Shaping a minibinder against a hydrogenase maturation protease

The starting design is an 85-residue helical minibinder that lays its first helix across the beta strands of its target, a hydrogenase maturation protease. All structures and binding outcomes here are computed predictions, not laboratory measurements.

Target sequence: MLIESFLHSLGQPWRRTGADAWGLTLPEVAGWPLDVGLAVRGPAPALLRIQAPVCEPGLLDAADLLHRGRRLVLVRFTTTRAGEVWLQGELPWPVPDPLLLDVALSTLVTAAEDARRLAAVARSGRPLPK

Starting design: DDDDEPFLNRFLISFAFLSEEDAKEFLKLVAEAAPSEDLEELKKLLEEAIKNPEALEKIFKFFKKNGKGEEFKKLAKDFLREVRQ

Co-folded model of the target and the binder:
């Protein structure tokens, strides 16, 4: 299968998590592991969802994340109801070109790294009241 | 939207990386914590989960239906911390 060949080529640990679902762990993204889930969603036309948790609530400003999202392709920042920050996106399934997988994953990892570095700064100091 | 999908995403990835021995230990703890209803169906799902982590989603939904969704999440998080740290 094309996606498993792609995952294998990364040289990083990955596992199946379901019939059309996979988990990939990148060991050090701005200080700790990034767990990336890939799963086929929906009836036809199906999509491959790629998503990963970035950081805990209360560290990053939502308006800033929306603005930073303007530079991203294929993926976007989201939050859970509890305020946990995630990156997620979707690709057509089956994926027509493995380059799309590479671009989506690279974009997600870079954005997660940048956001985690901002979160680390926030964790070390408090924003002043406005 | 529902915080269950983010929990399941993380948990299924972590569980998929467990050794068979650790996976069986977790599933034993789940069986001990289970609501007392429909245990035969739960046993089948636990056996399936060794091979197919996707069955854990059904097990989580079983706990949630019985008002133990947060207990399942805590059990999962505590176990993974102890074993995979």
């Amino acid at each position: 299968m094309l996606i498993e060949s792609f995952l294998h080529s990364l040289g990083q640990p990955w596992r199946r998590t379901g019939a059309d679902a996979w988990g990939l762990t990148l060991p050090e993204v701005a200080g700790w592991p990034l767990d990336v889930g890939l799963a086929v969603r929906g009836p036809a036309p199906a999509l491959l969802r790629i998503q990963a948790p970035v950081c805990e609530p209360g560290l990053l400003d939502a308006a800033d994340l929306l603005h930073r999202g303007r530079r991203l392709v294929l993926v976007r920042f989201t939050t859970t109801r509890a305020g946990e920050v995630w990156l997620q996106g979707e690709l057509p399934w089956p994926v027509p070109d493995p380059l799309l997988l590479d671009v989506a994953l690279s974009t997600l990892v870079t954005a997660a790294e940048d956001a985690r570095r901002l979160a680390a700064v926030a964790r070390s100091g408090r924003p002043l009241p406005k | 939207d529902d915080d269950d999908e983010p929990f399941l995403n993380r948990f299924l990835i972590s569980f998929a990386f467990l050794s068979e021995e650790d996976a069986k230990e977790f599933l034993k703890l789940v069986a001990e914590a289970a609501p007392s209803e429909d245990l035969e169906e739960l046993k089948k799902l636990l056996e399936e989960a060794i091979k197919n982590p996707e069955a854990l989603e059904k097990i989580f939904k079983f706990f949630k239906k019985n008002g133990k969704g947060e207990e399942f999440k805590k059990l999962a998080k505590d176990f993974l911390r102890e074993v995979r740290q």

At one end of that helix, the binder's Glu5 forms salt bridges with the target's Arg41 and Arg49. In the middle, binder Pro6 and Asn9 rest on target Trp86, and binder Ile13 covers target Gly23. At the other end, binder Phe17 lies against target Pro13, Trp14 and Arg15. Each trial changes the best design so far and is compared with it.

Problem 1: Is there any predicted binding benefit from L12V with E54P?

Solution: None; the pair is a large predicted liability. Binder Leu12 only grazes target Thr17, while binder Glu54 hydrogen-bonds to the backbone of target Thr17 and Ala19. The variant has no reliable placement on the target. Proline lacks a backbone NH and may disrupt that bonding, though L12V could share the blame.

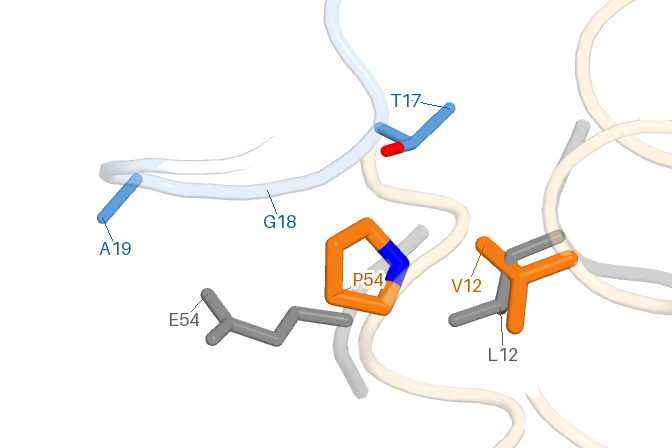
E54P and L12V, with old side chains in gray, new ones in orange, and target Thr17, Gly18 and Ala19 in blue. Only one of the repeated predictions is pictured each time, with dashes for its possible hydrogen bonds; the text goes by what most predictions agree on, which may be fewer bonds.

Problem 2: Would a variant with R10I and I13V be preferred for engaging the target?

Solution: Yes, it is predicted to bind better, and both changes are kept. Binder position 10 gives up a salt bridge with target Glu84, but its isoleucine packs against target Asp35, Val36, Pro53 and Trp86. Binder Val13 stays on target Gly23 and exchanges Asp35 for Leu24. Broader nonpolar packing plausibly outweighs the lost charge pair, although neither change can be credited alone.

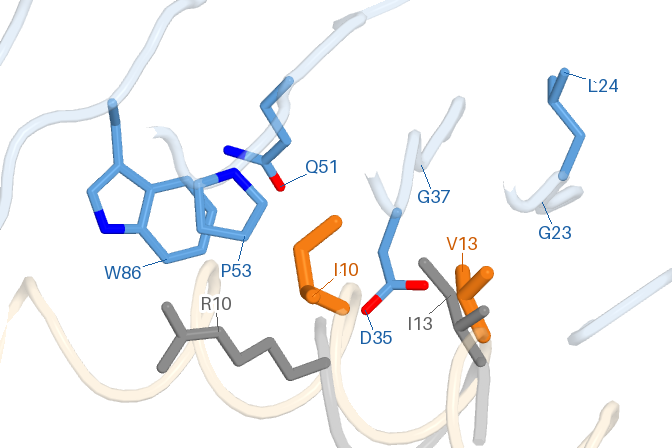
R10I and I13V among target Gly23, Leu24, Asp35, Pro53 and Trp86.

Problem 3: If E5F and V13F go into the binder, is the complex more or less stable?

Solution: Far less stable, by prediction, with no convincing bound arrangement. One phenylalanine removes the charge that pairs with target Arg41. The other puts a large ring where valine fits against target Gly23 and Leu24, and may be too bulky.

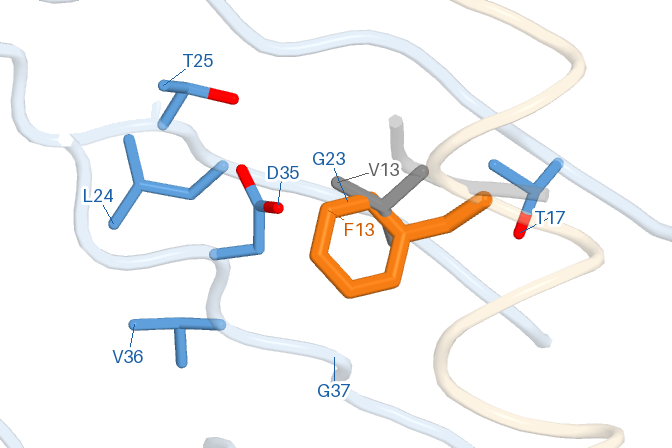
V13F near target Gly23, Leu24 and Asp35.

Problem 4: Do E54Y and Q85I improve complementarity at the interface?

Solution: No, predicted binding worsens sharply. Binder Tyr54 keeps the contact with target Gly18 and adds a hydrogen bond to the neighboring Ala19 backbone. Binder position 85 makes no lasting contact in either form. These contacts don't explain the loss.

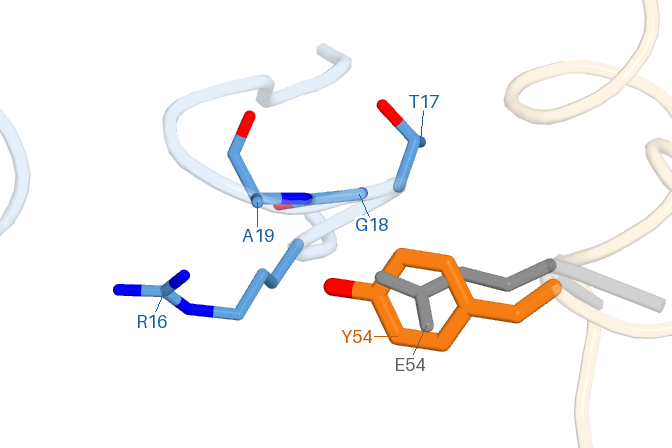
E54Y beside target Thr17, Gly18 and Ala19.

Problem 5: Does N9V bring any predicted binding benefit?

Solution: Yes, a large predicted benefit, and it joins the best design so far. Binder Asn9 hydrogen-bonds to target Arg41 and Gln51, whereas valine settles against target Gly37. Elsewhere, binder Arg84 gains contact with target Trp32. Glycine leaves a strand's surface open, and a compact nonpolar side chain may cover it without the cost of stripping water from an amide.

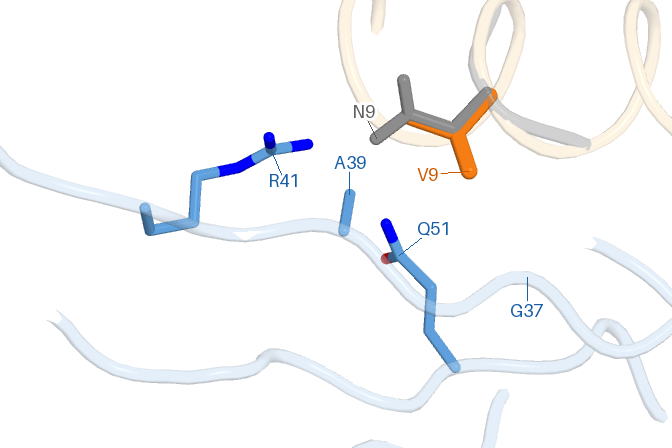
N9V with target Gly37, Ala39, Arg41 and Gln51.

Problem 6: Would D3S with R84Y be preferred over the best design so far?

Solution: No, the best design so far is predicted to bind far better, and the variant's position is uncertain. Binder Asp3 touches target Thr80 and hydrogen-bonds to the target's Arg81 backbone. Binder Arg84 lies on target Trp32 and Pro33 and pairs with target Asp35, a salt bridge tyrosine cannot make. Either change could be responsible.

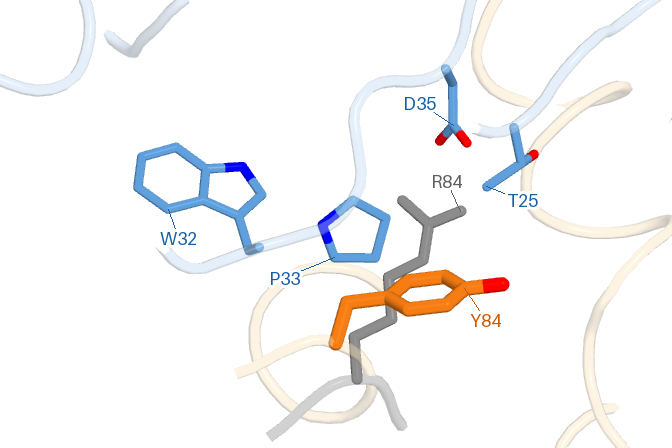
R84Y beside target Trp32, Pro33 and Asp35.

Problem 7: Would E5L and F17E make the complex more or less stable?

Solution: Much less stable in the prediction, which gives no dependable pose. Leucine cannot replace binder Glu5's salt bridges to target Arg41 and Arg49. F17E puts a charge where a ring covers target Pro13, Trp14, Arg15 and Leu24. Both ends of the helix probably suffer.

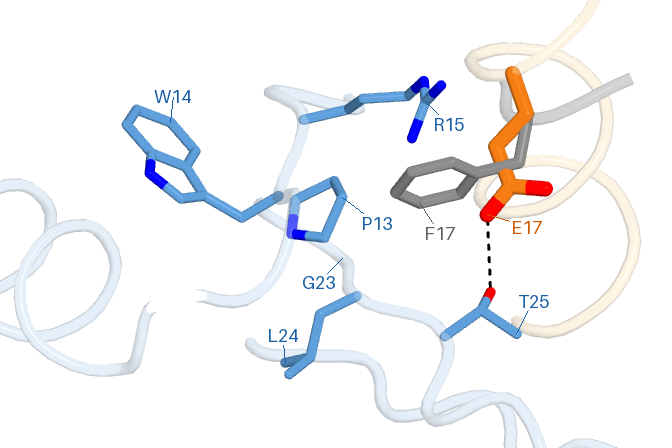
F17E against target Pro13, Trp14, Arg15 and Leu24.

Problem 8: Do E5D and R81W improve the fit to the target?

Solution: No, modelled binding is far worse. Binder Asp5 keeps the negative charge but loses the links to target Arg41, Arg49 and Gln51, suggesting that it is one carbon too short. Binder Trp81 makes no steady contact where arginine brushes target Trp32, and it may also contribute to the loss.

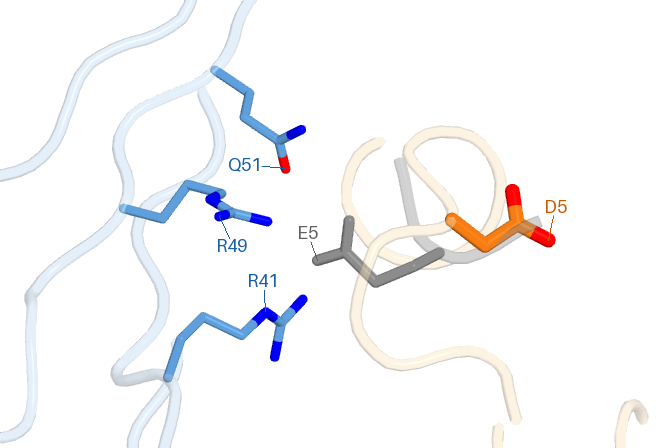
E5D facing target Arg41, Arg49 and Gln51.

Problem 9: Is any binding benefit expected from F7V with S14K?

Solution: None; they are a major predicted liability. Binder position 7 only skims target Trp86 either way. Binder Lys14 replaces serine's hydrogen bond to target Asp35 with a salt bridge, but binder Val13 and Phe17 lose target Leu24, and binder Ile10 loses target Val36. Accommodating the longer side chain may loosen the central packing.

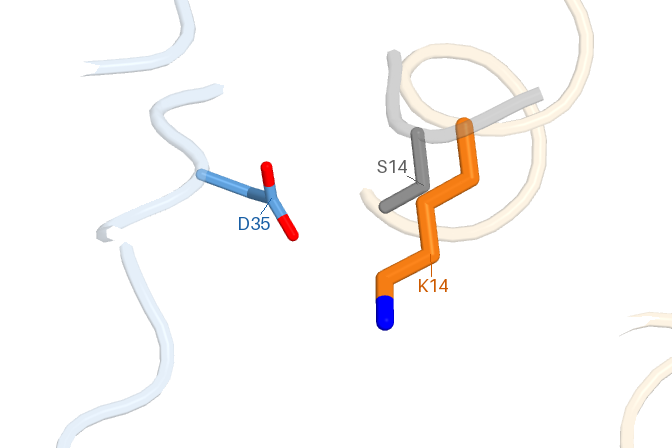
S14K next to target Asp35.

Problem 10: Would the variant with V9K and R84Y be the preferred partner for the target?

Solution: No, it is predicted to bind far worse and cannot be placed with confidence. Lysine brings length and charge to the spot over target Gly37, while tyrosine removes the salt bridge to target Asp35. R84Y again comes with another change, so its own cost is unknown.

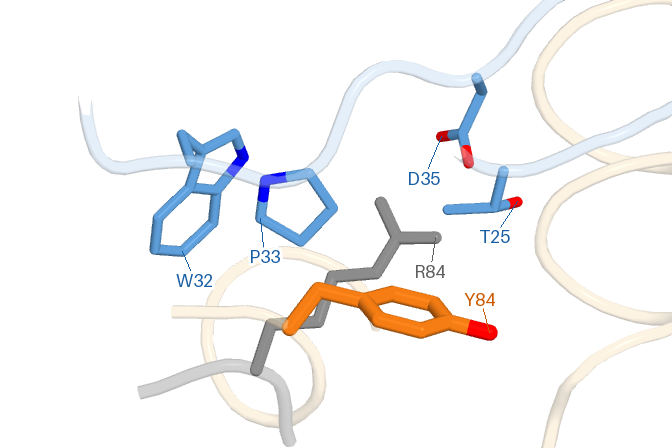
R84Y, laid onto the earlier design's pose, near target Trp32, Pro33 and Asp35.

Problem 11: With I10N and E54D, is the complex more or less stable?

Solution: Less stable, as computed. Binder Asn10 retains only target Trp86, giving up Asp35, Val36 and Pro53, and binder Asp54 hardly reaches target Gly18. The lost packing suggests that position 10 suits a nonpolar side chain, though the two effects cannot be separated.

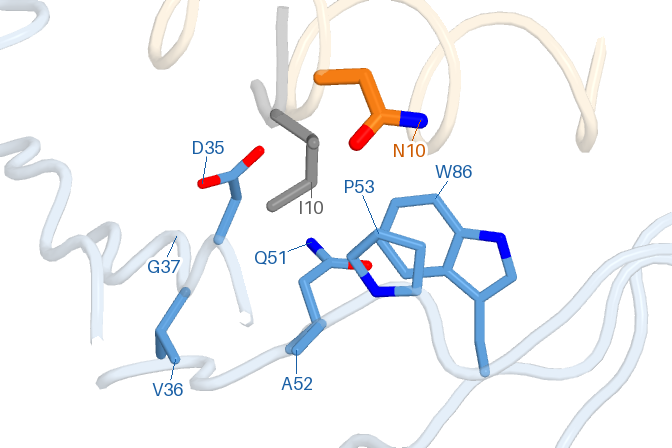
I10N among target Asp35, Val36, Pro53 and Trp86.

Problem 12: Does E5K improve complementarity with the target?

Solution: No, predicted binding falls steeply, and no trustworthy pose remains. The change replaces the acid paired with target Arg41 and Arg49 with a positive charge that they would likely repel. Because it comes alone, it shows directly that binder position 5 matters.

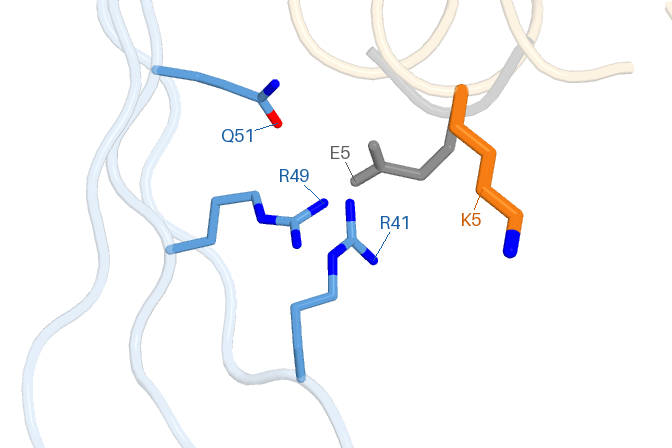
E5K facing target Arg41, Arg49 and Gln51.

Problem 13: Is there any modelled binding benefit from V13A?

Solution: None; the predicted cost is large. Alanine still touches target Gly23 but no longer reaches Leu24, and binder Phe17 loses that same target leucine. Valine's two extra methyl groups seem to fill space that supports the neighboring packing too.

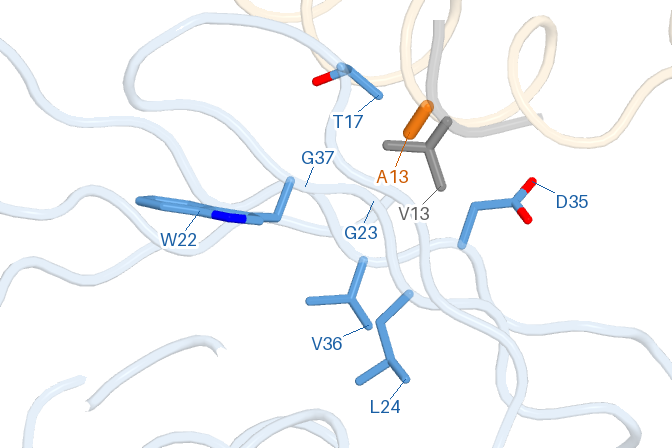
V13A over target Gly23, Leu24 and Val36.

Problem 14: Would P6M with R81I be preferred over the best design so far?

Solution: Yes, it is predicted to bind better, and both changes carry forward. Binder Met6 rests on target Trp86 as proline does, and binder position 81 still only brushes target Trp32. Binder Ile10 gains target Gln51, while binder Glu5 keeps just its salt bridge to target Arg41. Flexible methionine may fit the tryptophan ring better, but the contacts don't show which change helps.

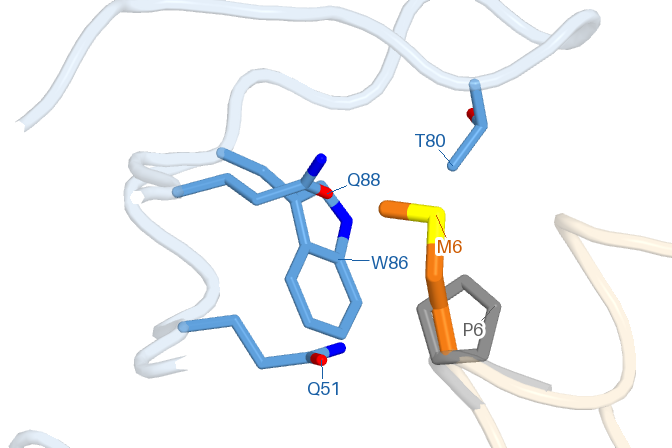
P6M near target Gln51, Thr80, Trp86 and Gln88.

Problem 15: If D1N and F17L go in, is the complex more or less stable?

Solution: Far less stable, as modelled. Neutral Asn1 in the binder loses a salt bridge with target Arg81. Binder Leu17 holds target Pro13 and Trp14 but misses Arg15, Leu24 and Thr25. The ring's broad surface may be what counts, although the lost charge could matter as well.

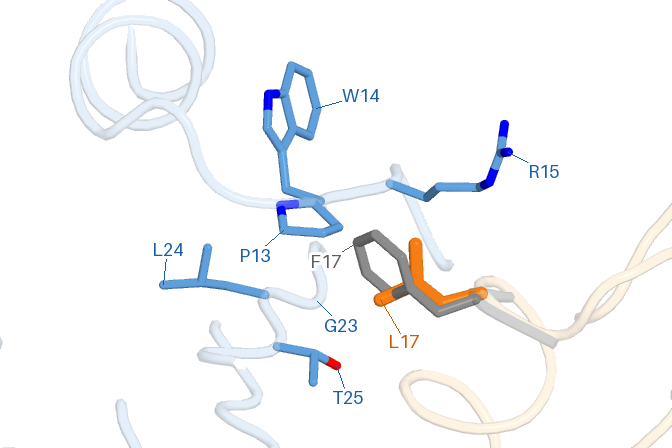
F17L beside target Pro13, Trp14, Arg15, Leu24 and Thr25.

Problem 16: Do K77R and R84K make the interface more complementary?

Solution: No, computed binding worsens greatly, even with both charges preserved. Binder Arg77 scarcely meets target Glu84, with which lysine forms a salt bridge. Binder Lys84 still pairs with target Asp35 but leaves Trp32 and Pro33. Shape apparently matters, perhaps because arginine's flat end offers a packing surface that lysine lacks.

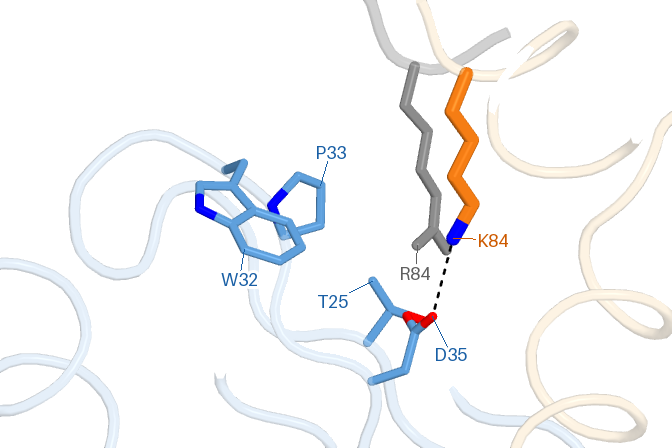
R84K with target Trp32, Pro33 and Asp35.

Problem 17: Do L8A and N52E offer any predicted binding benefit?

Solution: None; they are a predicted liability. Neither binder position holds a target contact before or after. Nearby packing shifts, and binder Ser14 loses its hydrogen bond to target Asp35. The effect is presumably indirect, perhaps through the binder's own fold.

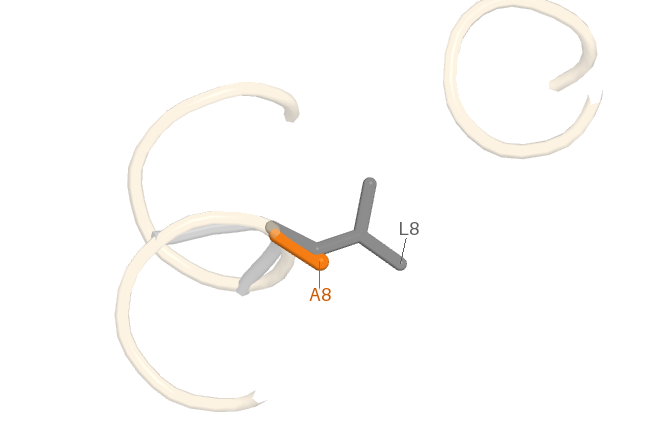
L8A, with no target residue close enough to be drawn.

Problem 18: Would the L12F variant be preferred for engaging the target?

Solution: No, the best design so far is expected to bind far better. Both side chains lie against target Thr17. With phenylalanine, binder Val9 regains target Gly37, but binder Glu54 loses target Gly18 and binder Ile10 loses target Gln51. The larger ring may nudge the binder out of position.

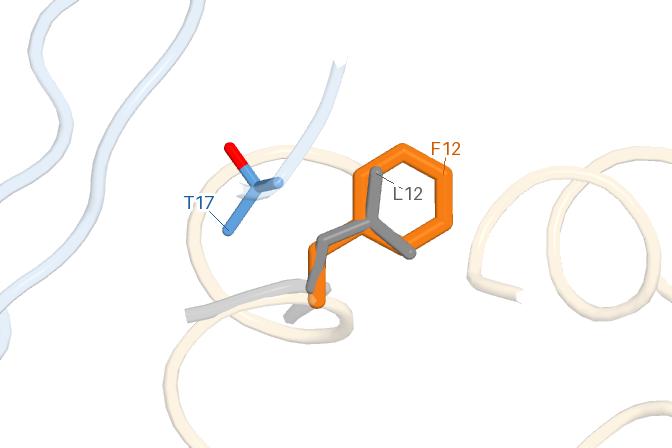
L12F beside target Thr17.

The best design overall comes from trial 14. It carries P6M, N9V, R10I, I13V and R81I, has a confidently modelled interface, and is predicted to bind far better than the start.

Final design: DDDDEMFLVIFLVSFAFLSEEDAKEFLKLVAEAAPSEDLEELKKLLEEAIKNPEALEKIFKFFKKNGKGEEFKKLAKDFLIEVRQ

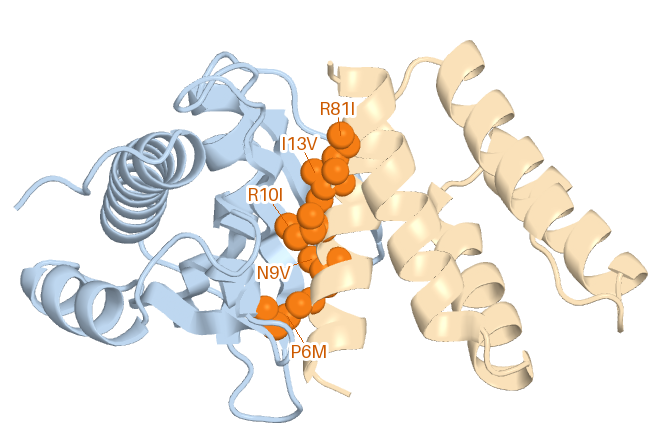
The final complex, with the target pale blue, the binder pale orange, and side chains that differ from the start as orange spheres.

Against this target, the predictions favor a helix with a closely fitted nonpolar face. Its center is the binder's compact Val9, Ile10 and Val13, with Met6 on target Trp86 and Leu12 on target Thr17. The broad ring of binder Phe17 covers the patch around target Pro13 and Leu24.

Around that face, they favor polar groups with suitable reach and shape. Binder Glu5 pairs with target Arg41, binder Asp1 and Asp3 with target Arg81, and binder Lys77 with target Glu84. Binder Ser14 and Arg84 both meet target Asp35, and the arginine also lies on target Trp32 and Pro33.

The clearest things to avoid in the binder, from single changes, are lysine at position 5, asparagine at 9, phenylalanine at 12 and alanine at 13. Paired changes argue more tentatively against shortening Glu5, making position 10 polar, or replacing Phe17 or Arg84, even with a chemically similar residue.